# Nanobody replacements against a Staphylococcus oligo-1,6-glucosidase

An aspartate in a surface loop was the most distinctive residue of this site, with the nanobody's CDR1 and CDR2 both gathered around it. The target was oligo-1,6-glucosidase from Staphylococcus, possibly just one domain of it. Every structure here, and every gain, loss or tie, was estimated by computation rather than measured.

Target sequence: MSINVEQQEADDHSILQFYKDLIQLKKSDDTFTYGEFNLIDSENSSIFAYTRTLNNKTAVIVSNLTNQTVSLKTDLELNKGDLKLHNYDTEINTDNIKPFEAFVTMI

Starting nanobody: QVQLVESGGALVQPGGSLRLSCAASGFTLINAIVRWYRQAPGKEREWVAGMRWGDGYSSYEDSVKGRFTISRDDARNTVYLQMNSLKPEDTAVYYCNVVRFDNYWGQGTQVTVSS

This is the structural model for those sequences.
């Protein structure tokens, strides 16, 4: 049995801190509060992902709520966005969203 | 307010070593993600290494694993990239990146590996 290093390095604590930080972003950028809301990959029960769009700015918010690596189905090029929050040190890979991985990027 | 200043880039022969530094000012790095990127002439910027500041967990791009080490000095608010066994292919401008409520970049430091 191999050890999954990503699962050992992430936990629920990282998600809690991410959402606390997201609240701080909402206080500083109207896109997060007043932007039009749309779900991404809404049939995927493991991932909570959505966009907020205001005045041609789109915030993309993604969180993997499980201890499993999952894929996010989207046509958006999230790895090319202007990253604002991320709880992992690697680049975003939508085919391989790591356990409890969460990020905010602007496209 | 937030500044990232890279230093340590130089001309070095193949097989040599360099240590790059990135000094951060204007905020604490707690809960930050820190990264090194590089950009060779005519190529897109590529990720080299990353680290979670809080616990020091780090990851590396495959071509630099075993040769490069990212590290930090909490007291100096500074990120390092120790580069060993340098190859001509490592020639690039190296950029420090910090993600914490925004995406901050330094202006880069030039590394040239040439015989």
């Amino acid at each position: 049995m191999s050890i999954n290093v990503e699962q050992q390095e992430a936990d629920d604590h990282s998600i809690l801190q991410f959402y606390k930080d997201l609240i701080q972003l909402k206080k500083s950028d109207d896109t997060f509060t007043y932007g039009e809301f749309n779900l991404i990959d809404s049939e995927n029960s493991s991932i909570f992902a959505y966009t907020r769009t205001l005045n041609n700015k789109t915030a993309v918010i993604v969180s993997n709520l499980t201890n499993q690596t999952v894929s996010l189905k989207t046509d958006l090029e999230l790895n090319k966005g202007d990253l604002k929050l991320h709880n992992y040190d690697t680049e975003i890979n939508t085919d391989n969203i790591k356990p409890f991985e969460a990020f905010v990027t602007m496209i | 307010q937030v500044q990232l200043v890279e230093s340590g880039g130089a001309l070095v022969q193949p097989g040599g070593s360099l240590r790059l530094s990135c000094a951060a000012s204007g905020f604490t790095l707690i809960n930050a993600i820190v990264r090194w990127y590089r950009q060779a002439p005519g190529k897109e910027r590529e990720w080299v290494a990353g680290m979670r500041w809080g616990d020091g967990y780090s990851s590396y791009e495959d071509s630099v694993k075993g040769r490069f080490t990212i590290s930090r000095d909490d007291a100096r608010n500074t990120v390092y990239l120790q580069m060993n066994s340098l190859k001509p292919e490592d020639t690039a401008v190296y950029y420090c990146n910090v993600v914490r409520f925004d995406n901050y970049w330094g202006q880069g430091t030039q590394v040239t590996v040439s015989s």

Numbering runs sequentially along each chain, not by an antibody scheme. The aspartate was target D89, in the loop from N87 to E91. CDR3 lay along the preceding strand, D82 to H86, and reached helical residues D21, Q24 and L25. Each variant was compared with the parent sequence, meaning the best design up to that point.

## CDR2 at the aspartate

Replacing S with M at position 59 had a strongly negative predicted effect. Binder S59 had hydrogen-bonded to target D89 through both backbone and side chain, whereas the variant had no reliable pose. Methionine probably suffered from having extra bulk and no hydroxyl to offer the carboxylate.

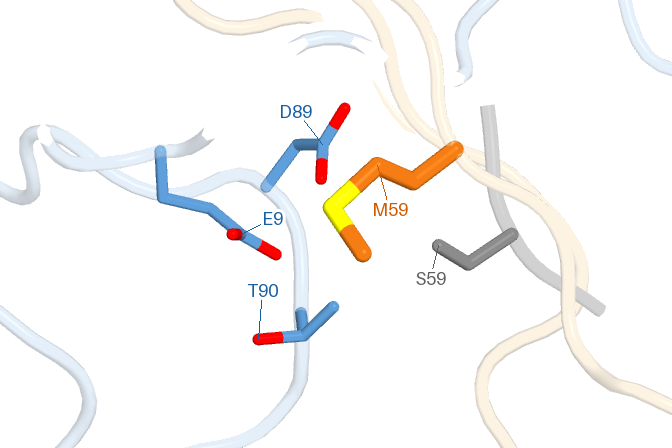
S to M at position 59 near target E9, D89 and T90, with the old side chain gray, the new one orange and target residues blue. Here and below, any dashes link polar atoms that lie close in one sampled model; the description keeps to bonds found in a majority of the models.

## CDR3 along the strand

N to R at position 103 was predicted to be highly deleterious. Binder N103 had hydrogen-bonded to target D82 and rested against L83. Arginine can pair with aspartate, yet no dependable complex emerged, suggesting that its long side chain did not fit the geometry.

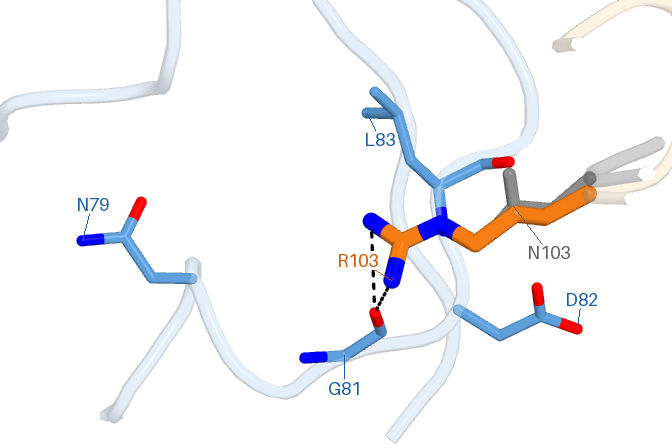
N to R at position 103, with target N79, G81, D82 and L83.

For N to Y at position 103, the predicted effect was also strongly negative, and the binding mode became uncertain. Tyrosine can donate a hydrogen bond, but from the far end of a rigid ring, perhaps overshooting target D82.

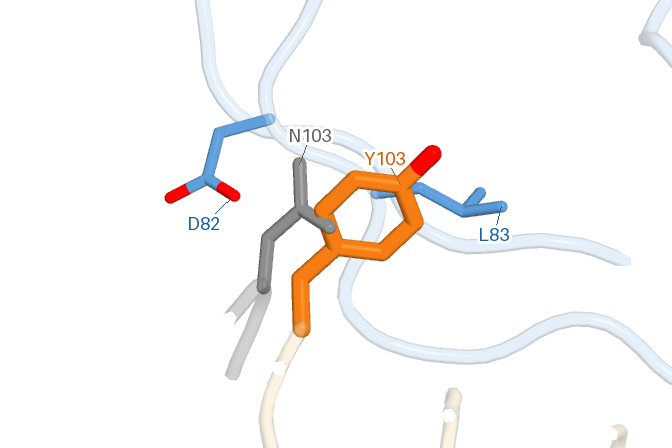
N to Y at position 103, beside target D82 and L83.

D to Q at position 102 was predicted to be neutral. Binder D102 had formed a salt bridge with target K84 while sitting near the like-charged D82. Glutamine hydrogen-bonded to K84 instead, so the lost attraction and relieved repulsion may have cancelled. The parent sequence kept its aspartate.

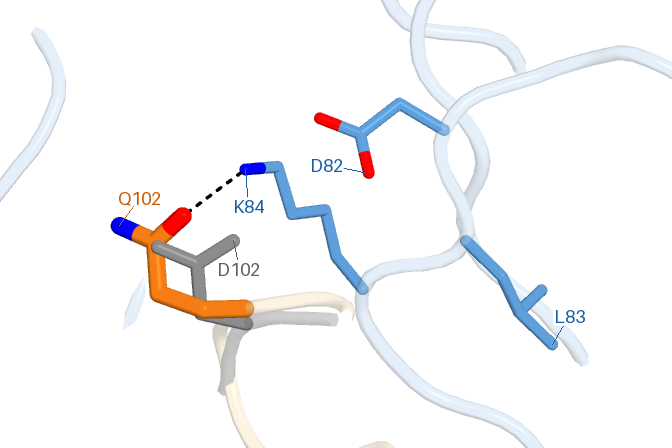
D to Q at position 102, with target D82, L83 and K84.

## The loop and the helix

G to Y at position 50 was predicted to be severely deleterious. Binder G50, in CDR2, had only grazed target D89, and with tyrosine the nanobody could not be placed reliably. A glycine with little contact may still be leaving room that the target needs.

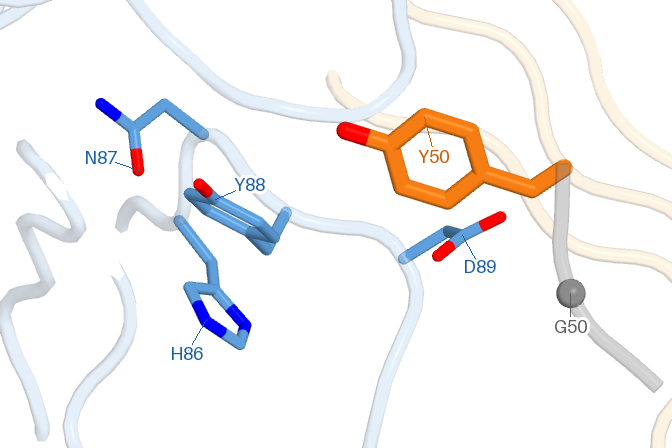
G to Y at position 50, near target H86, N87, Y88 and D89.

The predicted effect of F to M at position 101, in CDR3, was positive. Both side chains lay against target D21, Q24, L25 and L85, and both residues made a backbone-to-backbone hydrogen bond with K84. The contacts therefore did not explain the gain, though flexible methionine may have fitted between helix and strand better than a rigid ring. This variant became the parent sequence.

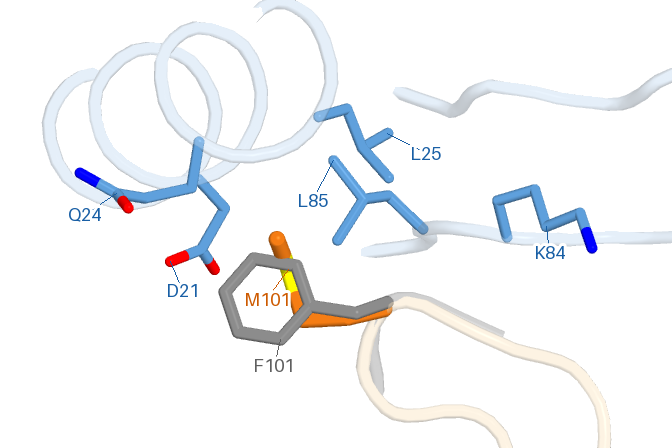
F to M at position 101, among target D21, Q24, L25, K84 and L85.

## CDR1 and CDR2 around the loop

G to N at position 50 had a large negative predicted effect. Glycine's light touch on target D89 gave way to an uncertain pose. Asparagine could in principle hydrogen-bond to that aspartate, but even its modest size may have been too much.

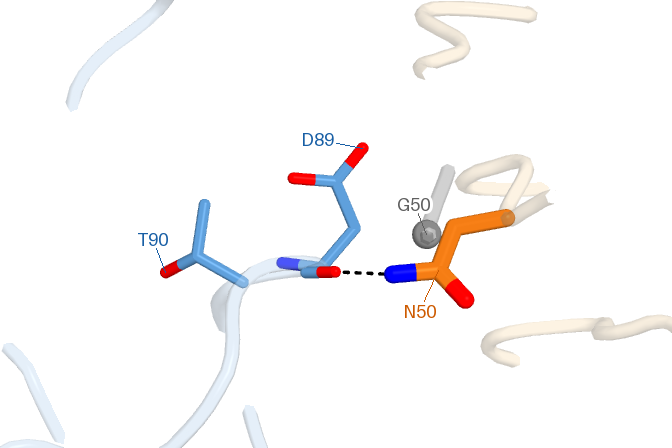
G to N at position 50, beside target D89 and T90.

With R to W at position 35, the predicted effect was sharply negative. Binder R35, in CDR1, had hydrogen-bonded to target H86 and the backbone of D89 and T90. Tryptophan yielded no trustworthy complex, plausibly because an indole cannot reproduce arginine's spread of donors or its positive charge beside an acidic loop.

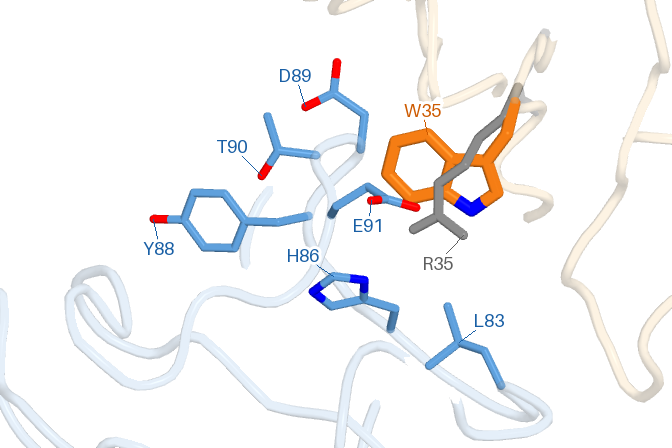
R to W at position 35, laid onto the parent's pose, with target L83, H86, Y88, D89, T90 and E91.

I to L at position 33, also in CDR1, was predicted to be strongly deleterious. Isoleucine had nestled against target Y88 and D89, but leucine left the pose unresolved. The two are isomers, which points to shape: leucine branches one carbon farther from the backbone.

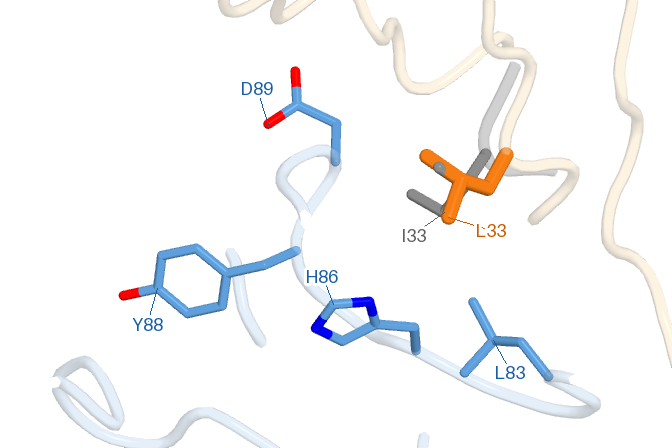
I to L at position 33, with target L83, H86, Y88 and D89.

G to D at position 50 was predicted to be very deleterious, with no credible pose. Besides adding bulk where glycine had skimmed target D89, it would have brought two negative charges together.

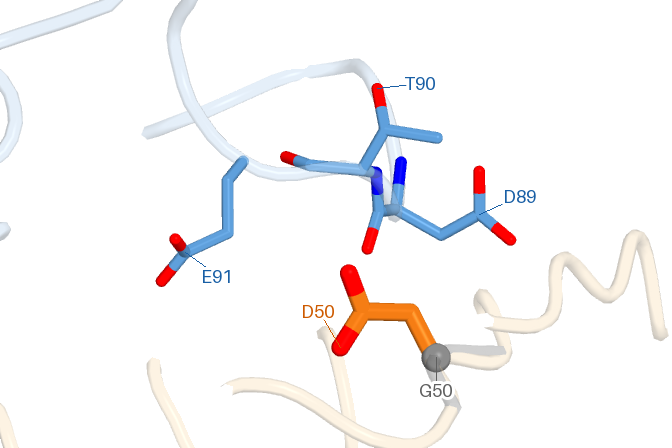
G to D at position 50, laid onto the parent's pose, near target D89, T90 and E91.

For G to L at position 50, the predicted effect was heavily negative. The complex was again ill-defined, so a nonpolar side chain did no evident good beside target D89 either.

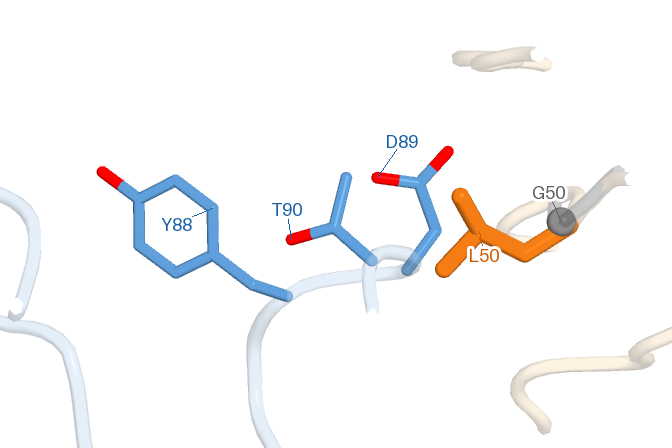
G to L at position 50, laid onto the parent's pose, near target Y88, D89 and T90.

G to K at position 50 likewise had a strongly negative predicted effect. Lysine's charge complements target D89, yet no reliable pose resulted. With aromatic, polar, acidic, aliphatic and basic residues all faring alike, lack of space was the simplest inference.

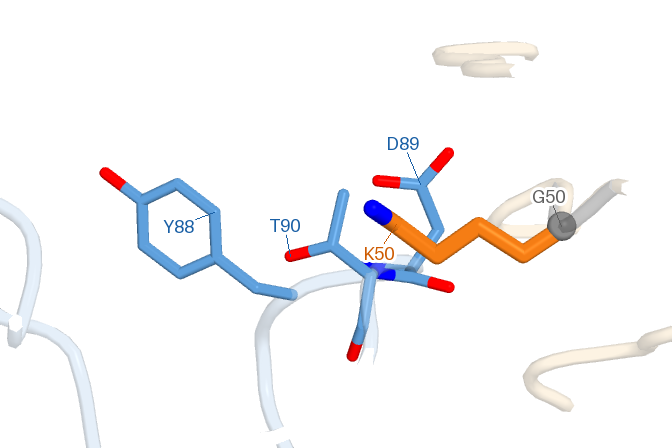
G to K at position 50, laid onto the parent's pose, near target Y88, D89 and T90.

Y to F at position 57, in CDR2, was predicted to be neutral. Either ring lay against target D89, suggesting that the hydroxyl contributed little. Tyrosine stayed in the parent sequence.

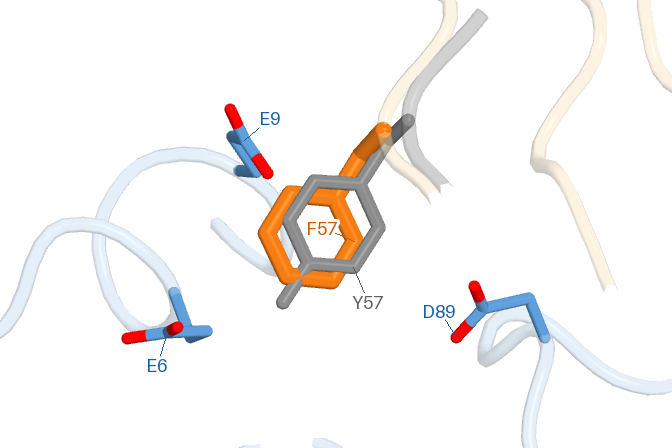
Y to F at position 57, with target E6, E9 and D89.

## Across strand, helix and loop

The predicted effect of N to I at position 103 was strongly negative, and the pose was uncertain. Isoleucine might have suited target L83, but its side chain cannot hydrogen-bond to D82. Together with the arginine and tyrosine variants, this suggested a need for both compactness and polarity.

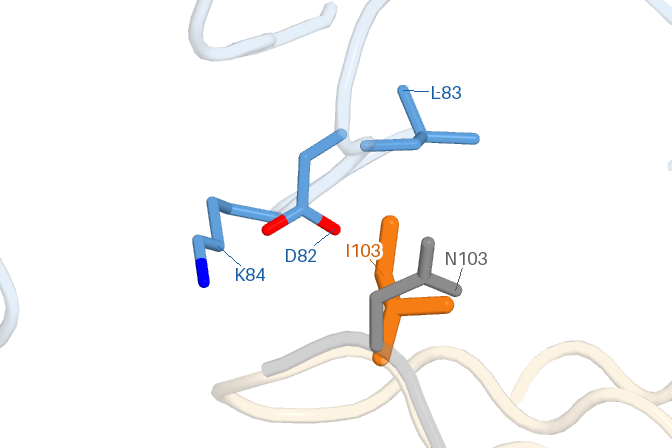
N to I at position 103, laid onto the parent's pose, with target D82, L83 and K84.

R to Y at position 100 was predicted to be beneficial. Binder R100 had formed a salt bridge with target D21 in the starting design, but in the parent sequence it merely brushed D21 and K84. Tyrosine hydrogen-bonded to D21 and pressed against both D21 and L85, so it probably helped by serving a polar and a nonpolar neighbour at once. Elsewhere, binder Y57 gained contact with target Q7. The replacement was carried forward.

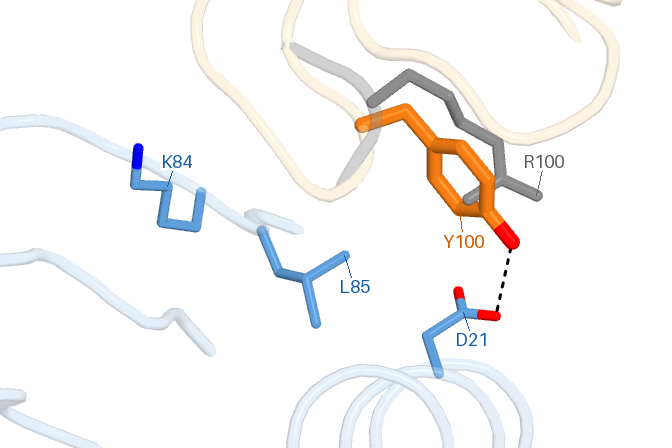
R to Y at position 100, with target D21, K84 and L85.

I to V at position 33 had a positive predicted effect and was kept. Valine met target Y88 and D89 just as isoleucine had, while binder M101 lost contact with target D21 and binder N103 with target L83. These contacts did not account for the gain. Unlike leucine, valine retains isoleucine's branch next to the backbone, and being smaller it may have eased a tight fit.

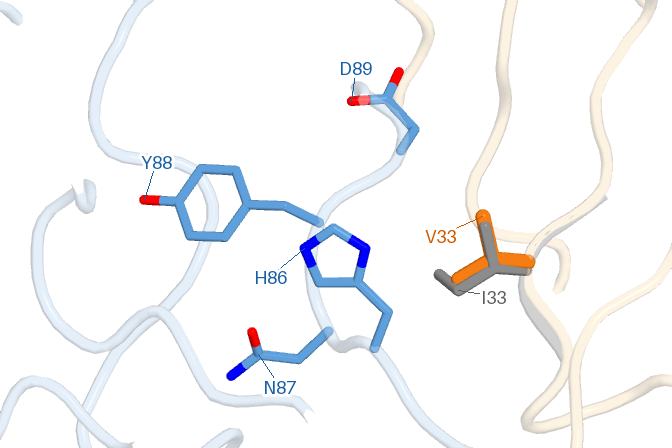
I to V at position 33, with target H86, N87, Y88 and D89.

## What the target wants from a binder

The best design combined V33, Y100 and M101. It was predicted to be far better than the start, with a confidently modelled interface.

Final nanobody: QVQLVESGGALVQPGGSLRLSCAASGFTLINAVVRWYRQAPGKEREWVAGMRWGDGYSSYEDSVKGRFTISRDDARNTVYLQMNSLKPEDTAVYYCNVVYMDNYWGQGTQVTVSS

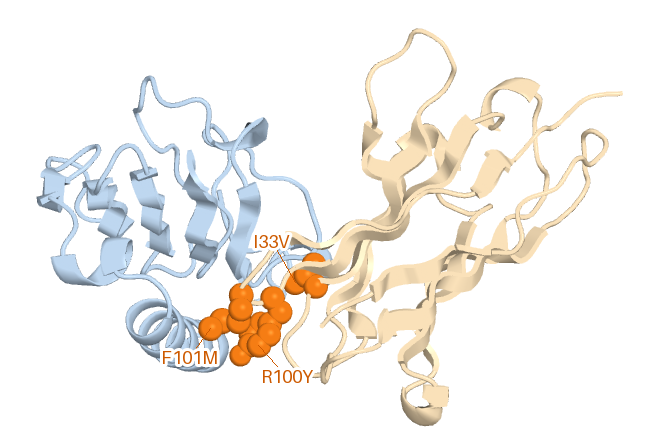
The whole final complex, with the target pale blue, the binder pale orange and side chains that differ from the start as orange spheres.

At the target's D89 loop, the predictions favored a close fit with hydrogen-bond donors: binder R35 reaching H86 and the loop backbone, and S59 bonding to D89. They also favored glycine at 50, a small beta-branched residue at 33, and either tested aromatic at 57. Binder Y37, W47 and R52 hydrogen-bonded to this loop too, but were never varied.

Along the strand and helix, the predictions favored binder Y100 spanning target D21 and L85, flexible nonpolar M101 against Q24, L25 and L85, and compact polar N103 bonding to D82. Position 102 accepted aspartate or glutamine opposite target K84, and the unvaried binder V99 covered L83 to L85.

The predictions argued against added bulk at 50, leucine at 33, and trading the hydrogen bonds at 35, 59 or 103 for larger or greasier side chains. Even on this acidic surface, positive charge at 50 or 103 was predicted to be no substitute for fit.